Designing an antibody Fv against urease subunit gamma

The target is urease subunit gamma from Corynebacterium glutamicum: MHITPREQEKLMIVVAADLARRRKDRGLKLNHPEAVALITYELIEGARDGRTVADLMSWGSTILTRDDVLEGIPEMIPDIQVEATFDDGTKLVTVHNPIR

Starting Fv, numbered sequentially along each chain: VH: QVQLVESGGGVVRPGRSLRLSCAASGFDFRFTNMNWVRQAPGKGLEWVAYINYDGDEKYYRDSVKGRFTISRDDSKNTLYLQMNSLRTEDTAVYYCARAQQIHMNFLLQFYIMDVWGLGTTVTVSS VL: DIVMTQSPLSLSVTPGEPASISCRSSQSLVDDFGYNLLDWYLQKPGHSPQLLIYLAKYQASGVPDRFSGSGSGTEYTLKISRVEAEDVGVYYCMQSLQHPYTFGQGTKLEIK

Predicted complex (target, then binder):
Amino acid sequence: MHITPREQEKLMIVVAADLARRRKDRGLKLNHPEAVALITYELIEGARDGRTVADLMSWGSTILTRDDVLEGIPEMIPDIQVEATFDDGTKLVTVHNPIR
Amino acid sequence: QVQLVESGGGVVRPGRSLRLSCAASGFDFRFTNMNWVRQAPGKGLEWVAYINYDGDEKYYRDSVKGRFTISRDDSKNTLYLQMNSLRTEDTAVYYCARAQQIHMNFLLQFYIMDVWGLGTTVTVSS
Amino acid sequence: DIVMTQSPLSLSVTPGEPASISCRSSQSLVDDFGYNLLDWYLQKPGHSPQLLIYLAKYQASGVPDRFSGSGSGTEYTLKISRVEAEDVGVYYCMQSLQHPYTFGQGTKLEIK
């Protein structure tokens, strides 16, 4: 299968987010890449669902809490930035302190 | 507030040693990569050294490799630069800068030097 | 080492007018995912450098909207839409694609 690096990264985000969701649903704490993937994926899908940048920036900090992740993970992720496609173009979504 | 403060600069003769310190406050130093950048009098900026947050990955510019050692002490929130066998061309203001991690799309990790210290002056002269 | 070349090296601008600074690299700064690993810094007189633009086009926190970055590959531009007195200083581009990180020579911006 010949896929570009950008396509490979998109597949990795989807797989990592799916695995992270399964772990969270089992009550297990997420590691660093699982937490980033899950929040990133939800922001991308939220934009495709027609949510606004302002809504996603507020909502993005509610996706995971400190209890959802291993110790130290919130401090390792000070910001998450996503270039997401909205109905009126590509925009940057920045979530400050996403895990609270 | 986020702050970096360098110290330990001074005037020394060639061949001597100095140790620079960079005190960090206002952020979690344990998870931050760090750089030293210098600026000779009247000249531009020059990257010197890098250390990752674990302390197990270090890079140096060629002209200082083998003479300078970057290190960190997370219990003291302090970055260090040990400068041995100093030369006149090492004369500069030395800045520490944090390399803030950016998570961008597809789990990419980029690092930007978003906060710089005030600088400490090192003068190497006969 | 990646050589970074800035143009012009000195710029004198009337307040309220636009300014443009170019940066050229000796090789492409584009990574495998299409990001341009080029940052812009301003060093005001008597101060340490401050980050203005990262990844060629994104504004750092607290940077006024009049600063913008563009470019790809080997050629990059910093633009100031309307120069103010506080914009005086030396502007540096820097590549972070590979160690050693390297800076351009600097562009000194002055007010006429």

Every structure and binding effect described here is computed, not measured.

1. What happens on changing heavy glutamine 101 to serine and heavy asparagine 105 to valine? Result: computed binding holds about level, and the starting design remains the incumbent. Ser101 gives up only glancing contacts. Val105 rests against target Glu9 but loses hydrogen bonds to the backbone of target Gln81 and Glu83, so gains and losses may cancel.

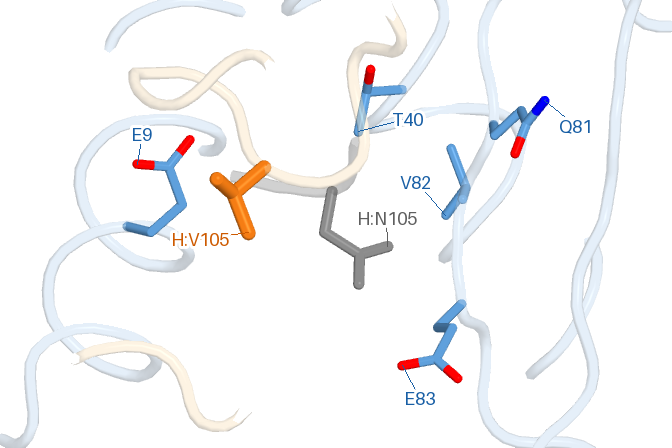
Heavy asparagine 105 to valine (old side chain gray, new orange), with target Glu9, Gln81 and Glu83 in blue. Here and below, any dashes link polar atoms that lie close in one sampled model; the text counts only contacts that most of the models share.

2. What does changing heavy phenylalanine 31 to tyrosine do? Result: predicted affinity rises, making this the incumbent. The ring still lies against target Glu75 and Met76, and the added hydroxyl probably explains its new reach to Gly72.

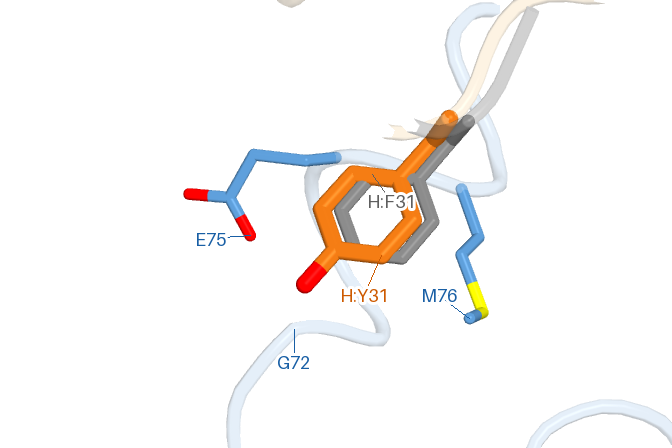
Heavy phenylalanine 31 to tyrosine, with target Gly72, Glu75 and Met76.

3. How do heavy histidine 103 to tryptophan and heavy asparagine 105 to valine fare? Result: computed binding goes down sharply, with no reliable placement of the Fv. His103 fits among target His32, Val36, Ile77 and Ile80 in the incumbent, where tryptophan may be too bulky.

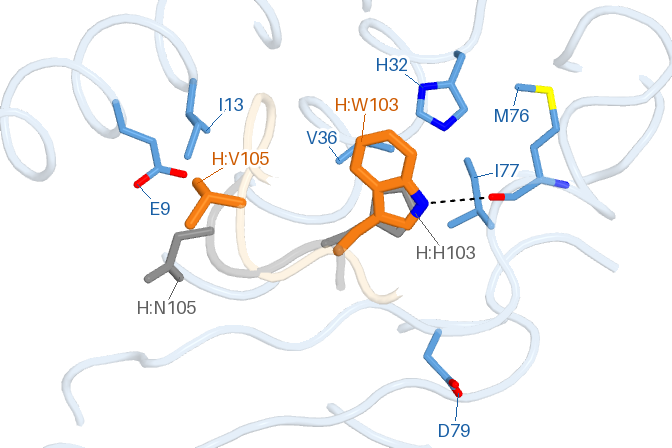
Heavy histidine 103 to tryptophan and asparagine 105 to valine, with target Glu9, His32 and Val36.

4. What about heavy tyrosine 31 to glutamine? Result: predicted affinity falls steeply. The modelled arrangement is uncertain, but a flexible amide may be a poor substitute for a ring against target Glu75 and Met76.

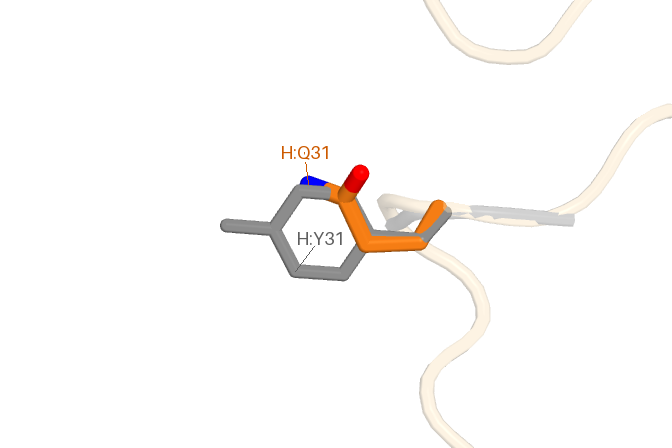
Heavy tyrosine 31 to glutamine, with the old binder laid onto the new pose.

5. What if heavy histidine 103 to tryptophan accompanies heavy phenylalanine 106 to isoleucine? Result: the pair is predicted to destabilize the complex greatly, and no dependable structure emerges. The incumbent's Phe106 covers a nonpolar helical patch of target Ile13, Ala16, Pro33, Val36 and Ala37. Either change could spoil the fit.

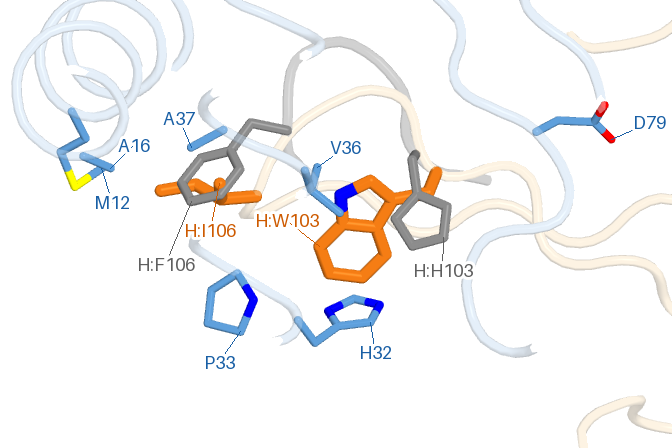
Heavy histidine 103 to tryptophan and phenylalanine 106 to isoleucine, with target His32, Pro33 and Val36.

6. What follows from heavy glutamine 101 to arginine and heavy histidine 103 to asparagine? Result: computed binding goes down. Both new residues hydrogen-bond to target His32. However, Asn103 loses the ring's packing against target His32, Ile77 and Ile80, suggesting that hydrogen bonds alone cannot replace histidine.

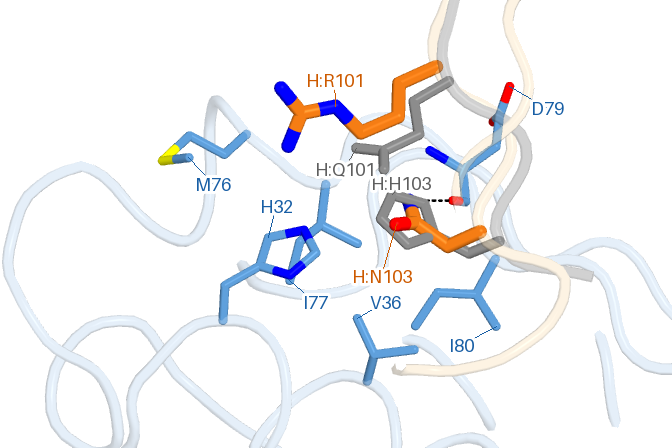
Heavy glutamine 101 to arginine and histidine 103 to asparagine, with target His32, Val36 and Asp79.

7. How about heavy glutamine 101 to valine with light histidine 99 to phenylalanine? Result: predicted affinity rises greatly, and both changes enter the incumbent. Where glutamine only grazes the target, Val101 sits against the nonpolar ring of target Pro78, and heavy His103 gains a backbone-to-backbone hydrogen bond with target Asp79. Light 99 makes no lasting target contact either way, so valine is the likelier cause, though it is not tested alone.

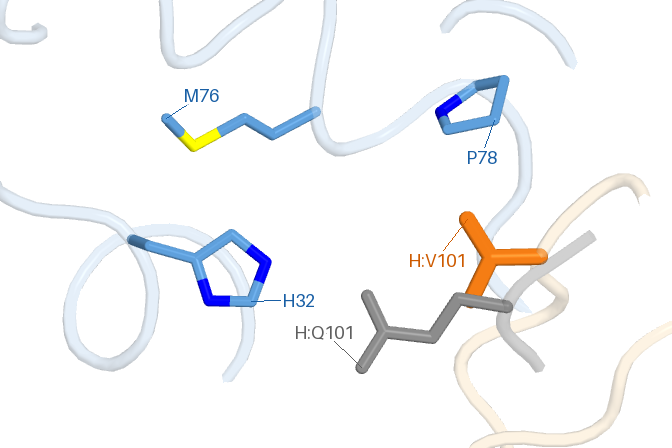
Heavy glutamine 101 to valine, with target His32, Met76 and Pro78.

8. What comes of heavy valine 101 to alanine and light leucine 37 to valine? Result: predicted affinity falls. Ala101 still meets target Pro78, but offers less nonpolar surface, which may matter. Light 37 does not steadily engage the target, so any effect there is probably indirect.

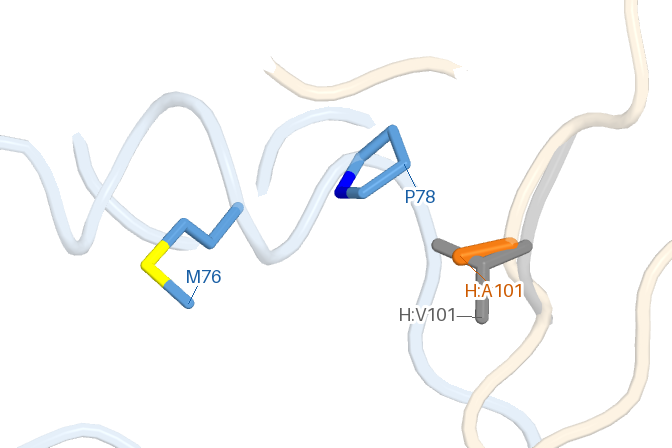
Heavy valine 101 to alanine, with target Met76 and Pro78.

9. What do heavy phenylalanine 106 to leucine and light tyrosine 35 to asparagine do? Result: computed binding goes far down. Leu106 misses target Ala16, Val36 and Thr40, while light Asn35 keeps a hydrogen bond to target Arg6 but lets go of Glu83. Losing either ring could be responsible.

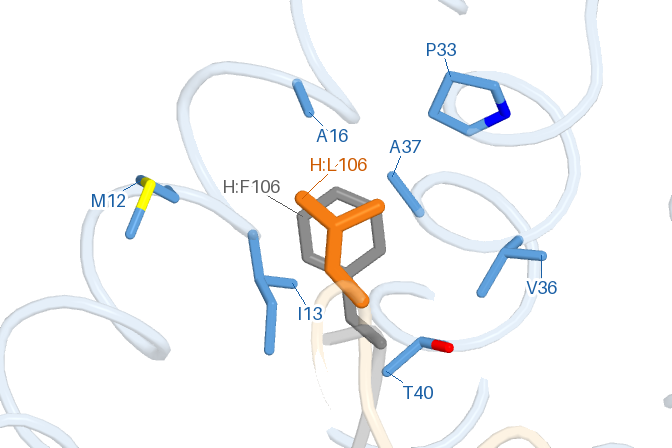
Heavy phenylalanine 106 to leucine, with target Ile13, Ala16 and Val36.

10. How do heavy glutamine 100 to histidine and heavy asparagine 105 to glycine compare with the incumbent? Result: predicted affinity is essentially unchanged, and the incumbent stays. His100 keeps contact with target Pro78 and adds a hydrogen bond to Asp79. Gly105 loses the bonds to target Gln81 and Glu83, perhaps offsetting that gain.

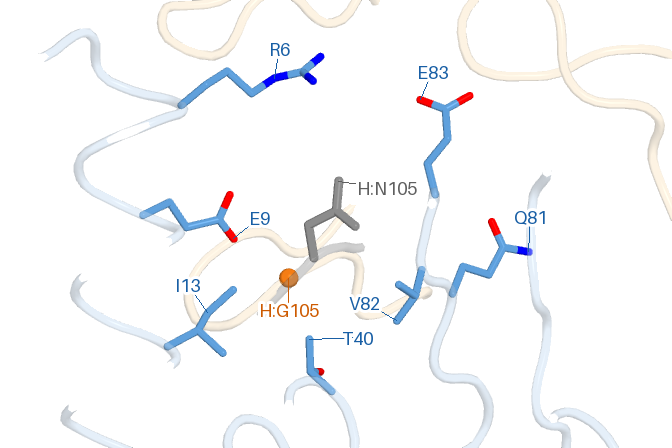
Heavy asparagine 105 to glycine, with target Glu9, Gln81 and Glu83.

11. What about heavy histidine 103 to tryptophan with light tyrosine 58 to histidine? Result: these changes are predicted to destabilize the complex severely. Trp103 keeps its backbone pairing but loses the hydrogen bond to target His32 and contact with Val36 and Ile80. Light His58 lacks tyrosine's hydrogen bond to target Glu83, which may add to the cost.

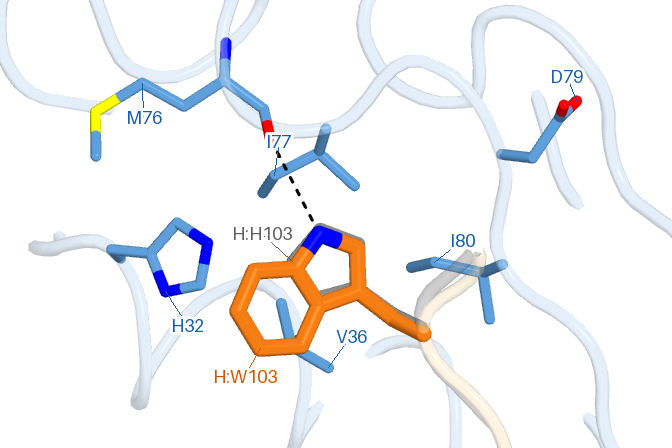
Heavy histidine 103 to tryptophan, with target His32, Val36 and Ile80.

12. What happens with heavy glutamine 100 to histidine and heavy leucine 108 to glutamine? Result: computed binding goes up, and the incumbent takes both changes. His100 again adds a hydrogen bond to target Asp79, while heavy 108 only brushes target Glu9 before and after. Light Lys57 also regains a salt bridge to target Glu83. These polar contacts plausibly help, but neither change is isolated.

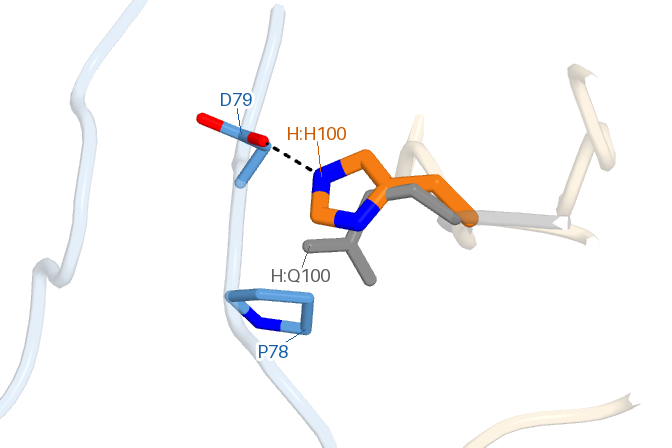
Heavy glutamine 100 to histidine, with target Pro78 and Asp79.

13. What if heavy asparagine 105 to glycine joins light tyrosine 35 to asparagine? Result: predicted affinity falls. Glycine again gives up the bonds to target Gln81 and Glu83, possibly loosening the loop. The shorter light Asn35 scarcely reaches target Arg6 and loses a hydrogen bond to Glu9.

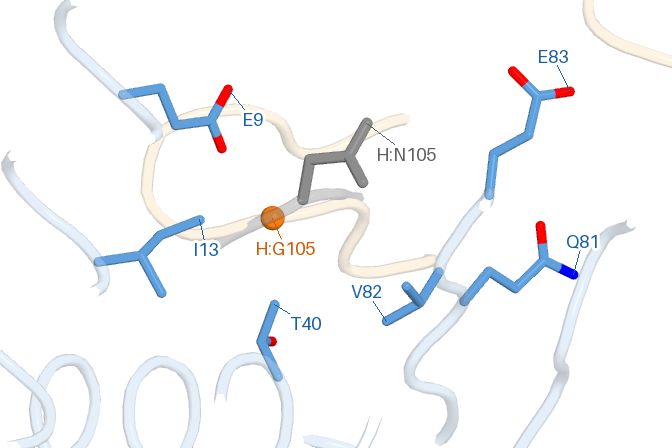
Heavy asparagine 105 to glycine, with target Gln81, Val82 and Glu83.

14. How do heavy asparagine 52 to serine and heavy phenylalanine 106 to isoleucine fare? Result: computed binding goes down steeply. Heavy 52 has no persistent target contact in either form. Ile106 loses target Met12, Ala16, Pro33 and Val36, suggesting that a branched chain cannot span the patch as the ring does.

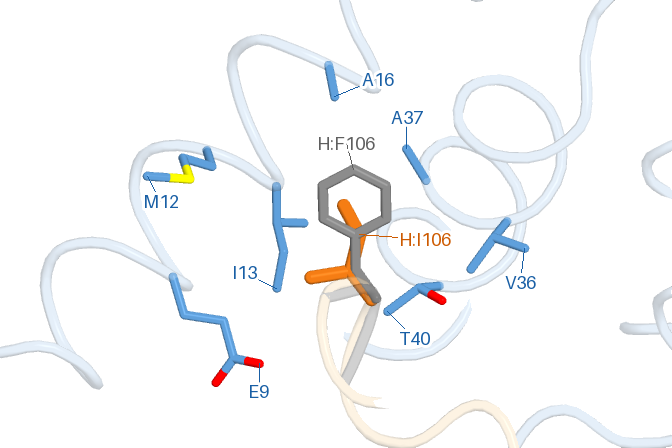
Heavy phenylalanine 106 to isoleucine, with target Ile13, Ala37 and Thr40.

15. What follows from heavy asparagine 33 to serine with heavy phenylalanine 106 to isoleucine? Result: predicted affinity falls a long way. Neither residue at heavy 33 holds on to the target. In this round Ile106 loses target Met12, Ile13, Ala16 and Thr40, and heavy Asn105 loses its bonds to the target backbone, again pointing to the missing ring.

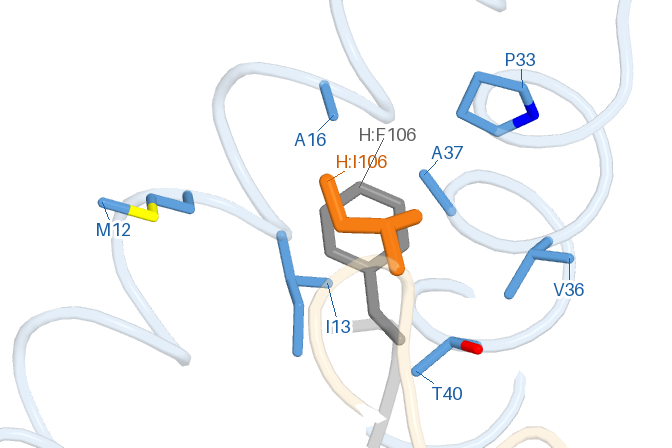
Heavy phenylalanine 106 to isoleucine, with target Pro33, Val36 and Ala37.

The best design overall comes from round 12, with predicted affinity far above the start. It carries heavy Tyr31, His100, Val101 and Gln108, and light Phe99: VH: QVQLVESGGGVVRPGRSLRLSCAASGFDFRYTNMNWVRQAPGKGLEWVAYINYDGDEKYYRDSVKGRFTISRDDSKNTLYLQMNSLRTEDTAVYYCARAHVIHMNFLQQFYIMDVWGLGTTVTVSS VL: DIVMTQSPLSLSVTPGEPASISCRSSQSLVDDFGYNLLDWYLQKPGHSPQLLIYLAKYQASGVPDRFSGSGSGTEYTLKISRVEAEDVGVYYCMQSLQFPYTFGQGTKLEIK

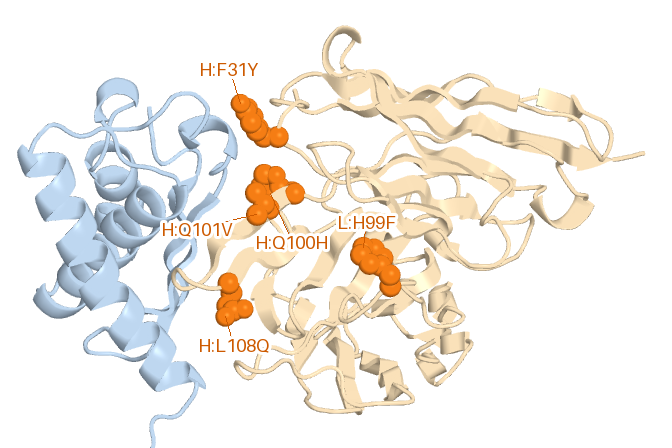
The final complex, target pale blue and binder pale orange, with side chains that differ from the start as orange spheres.

For this target, the predictions favor a heavy CDR3 loop that pairs with the strand at target Asp79 to Glu83 while covering the neighboring helices. They prefer phenylalanine at heavy 106 for the nonpolar patch, and histidine at heavy 103 for both packing and hydrogen bonding. Heavy Asn105 bonds to the strand, though some designs tolerate its replacement.

Around that core, they favor tyrosine at heavy 31 and, judging from paired changes, a compact nonpolar valine at heavy 101, histidine at heavy 100 beside target Asp79, and hydrogen-bonding tyrosines at light 35 and 58. They argue against glutamine at heavy 31 and, again from paired changes, tryptophan or asparagine at heavy 103 and leucine or isoleucine at heavy 106.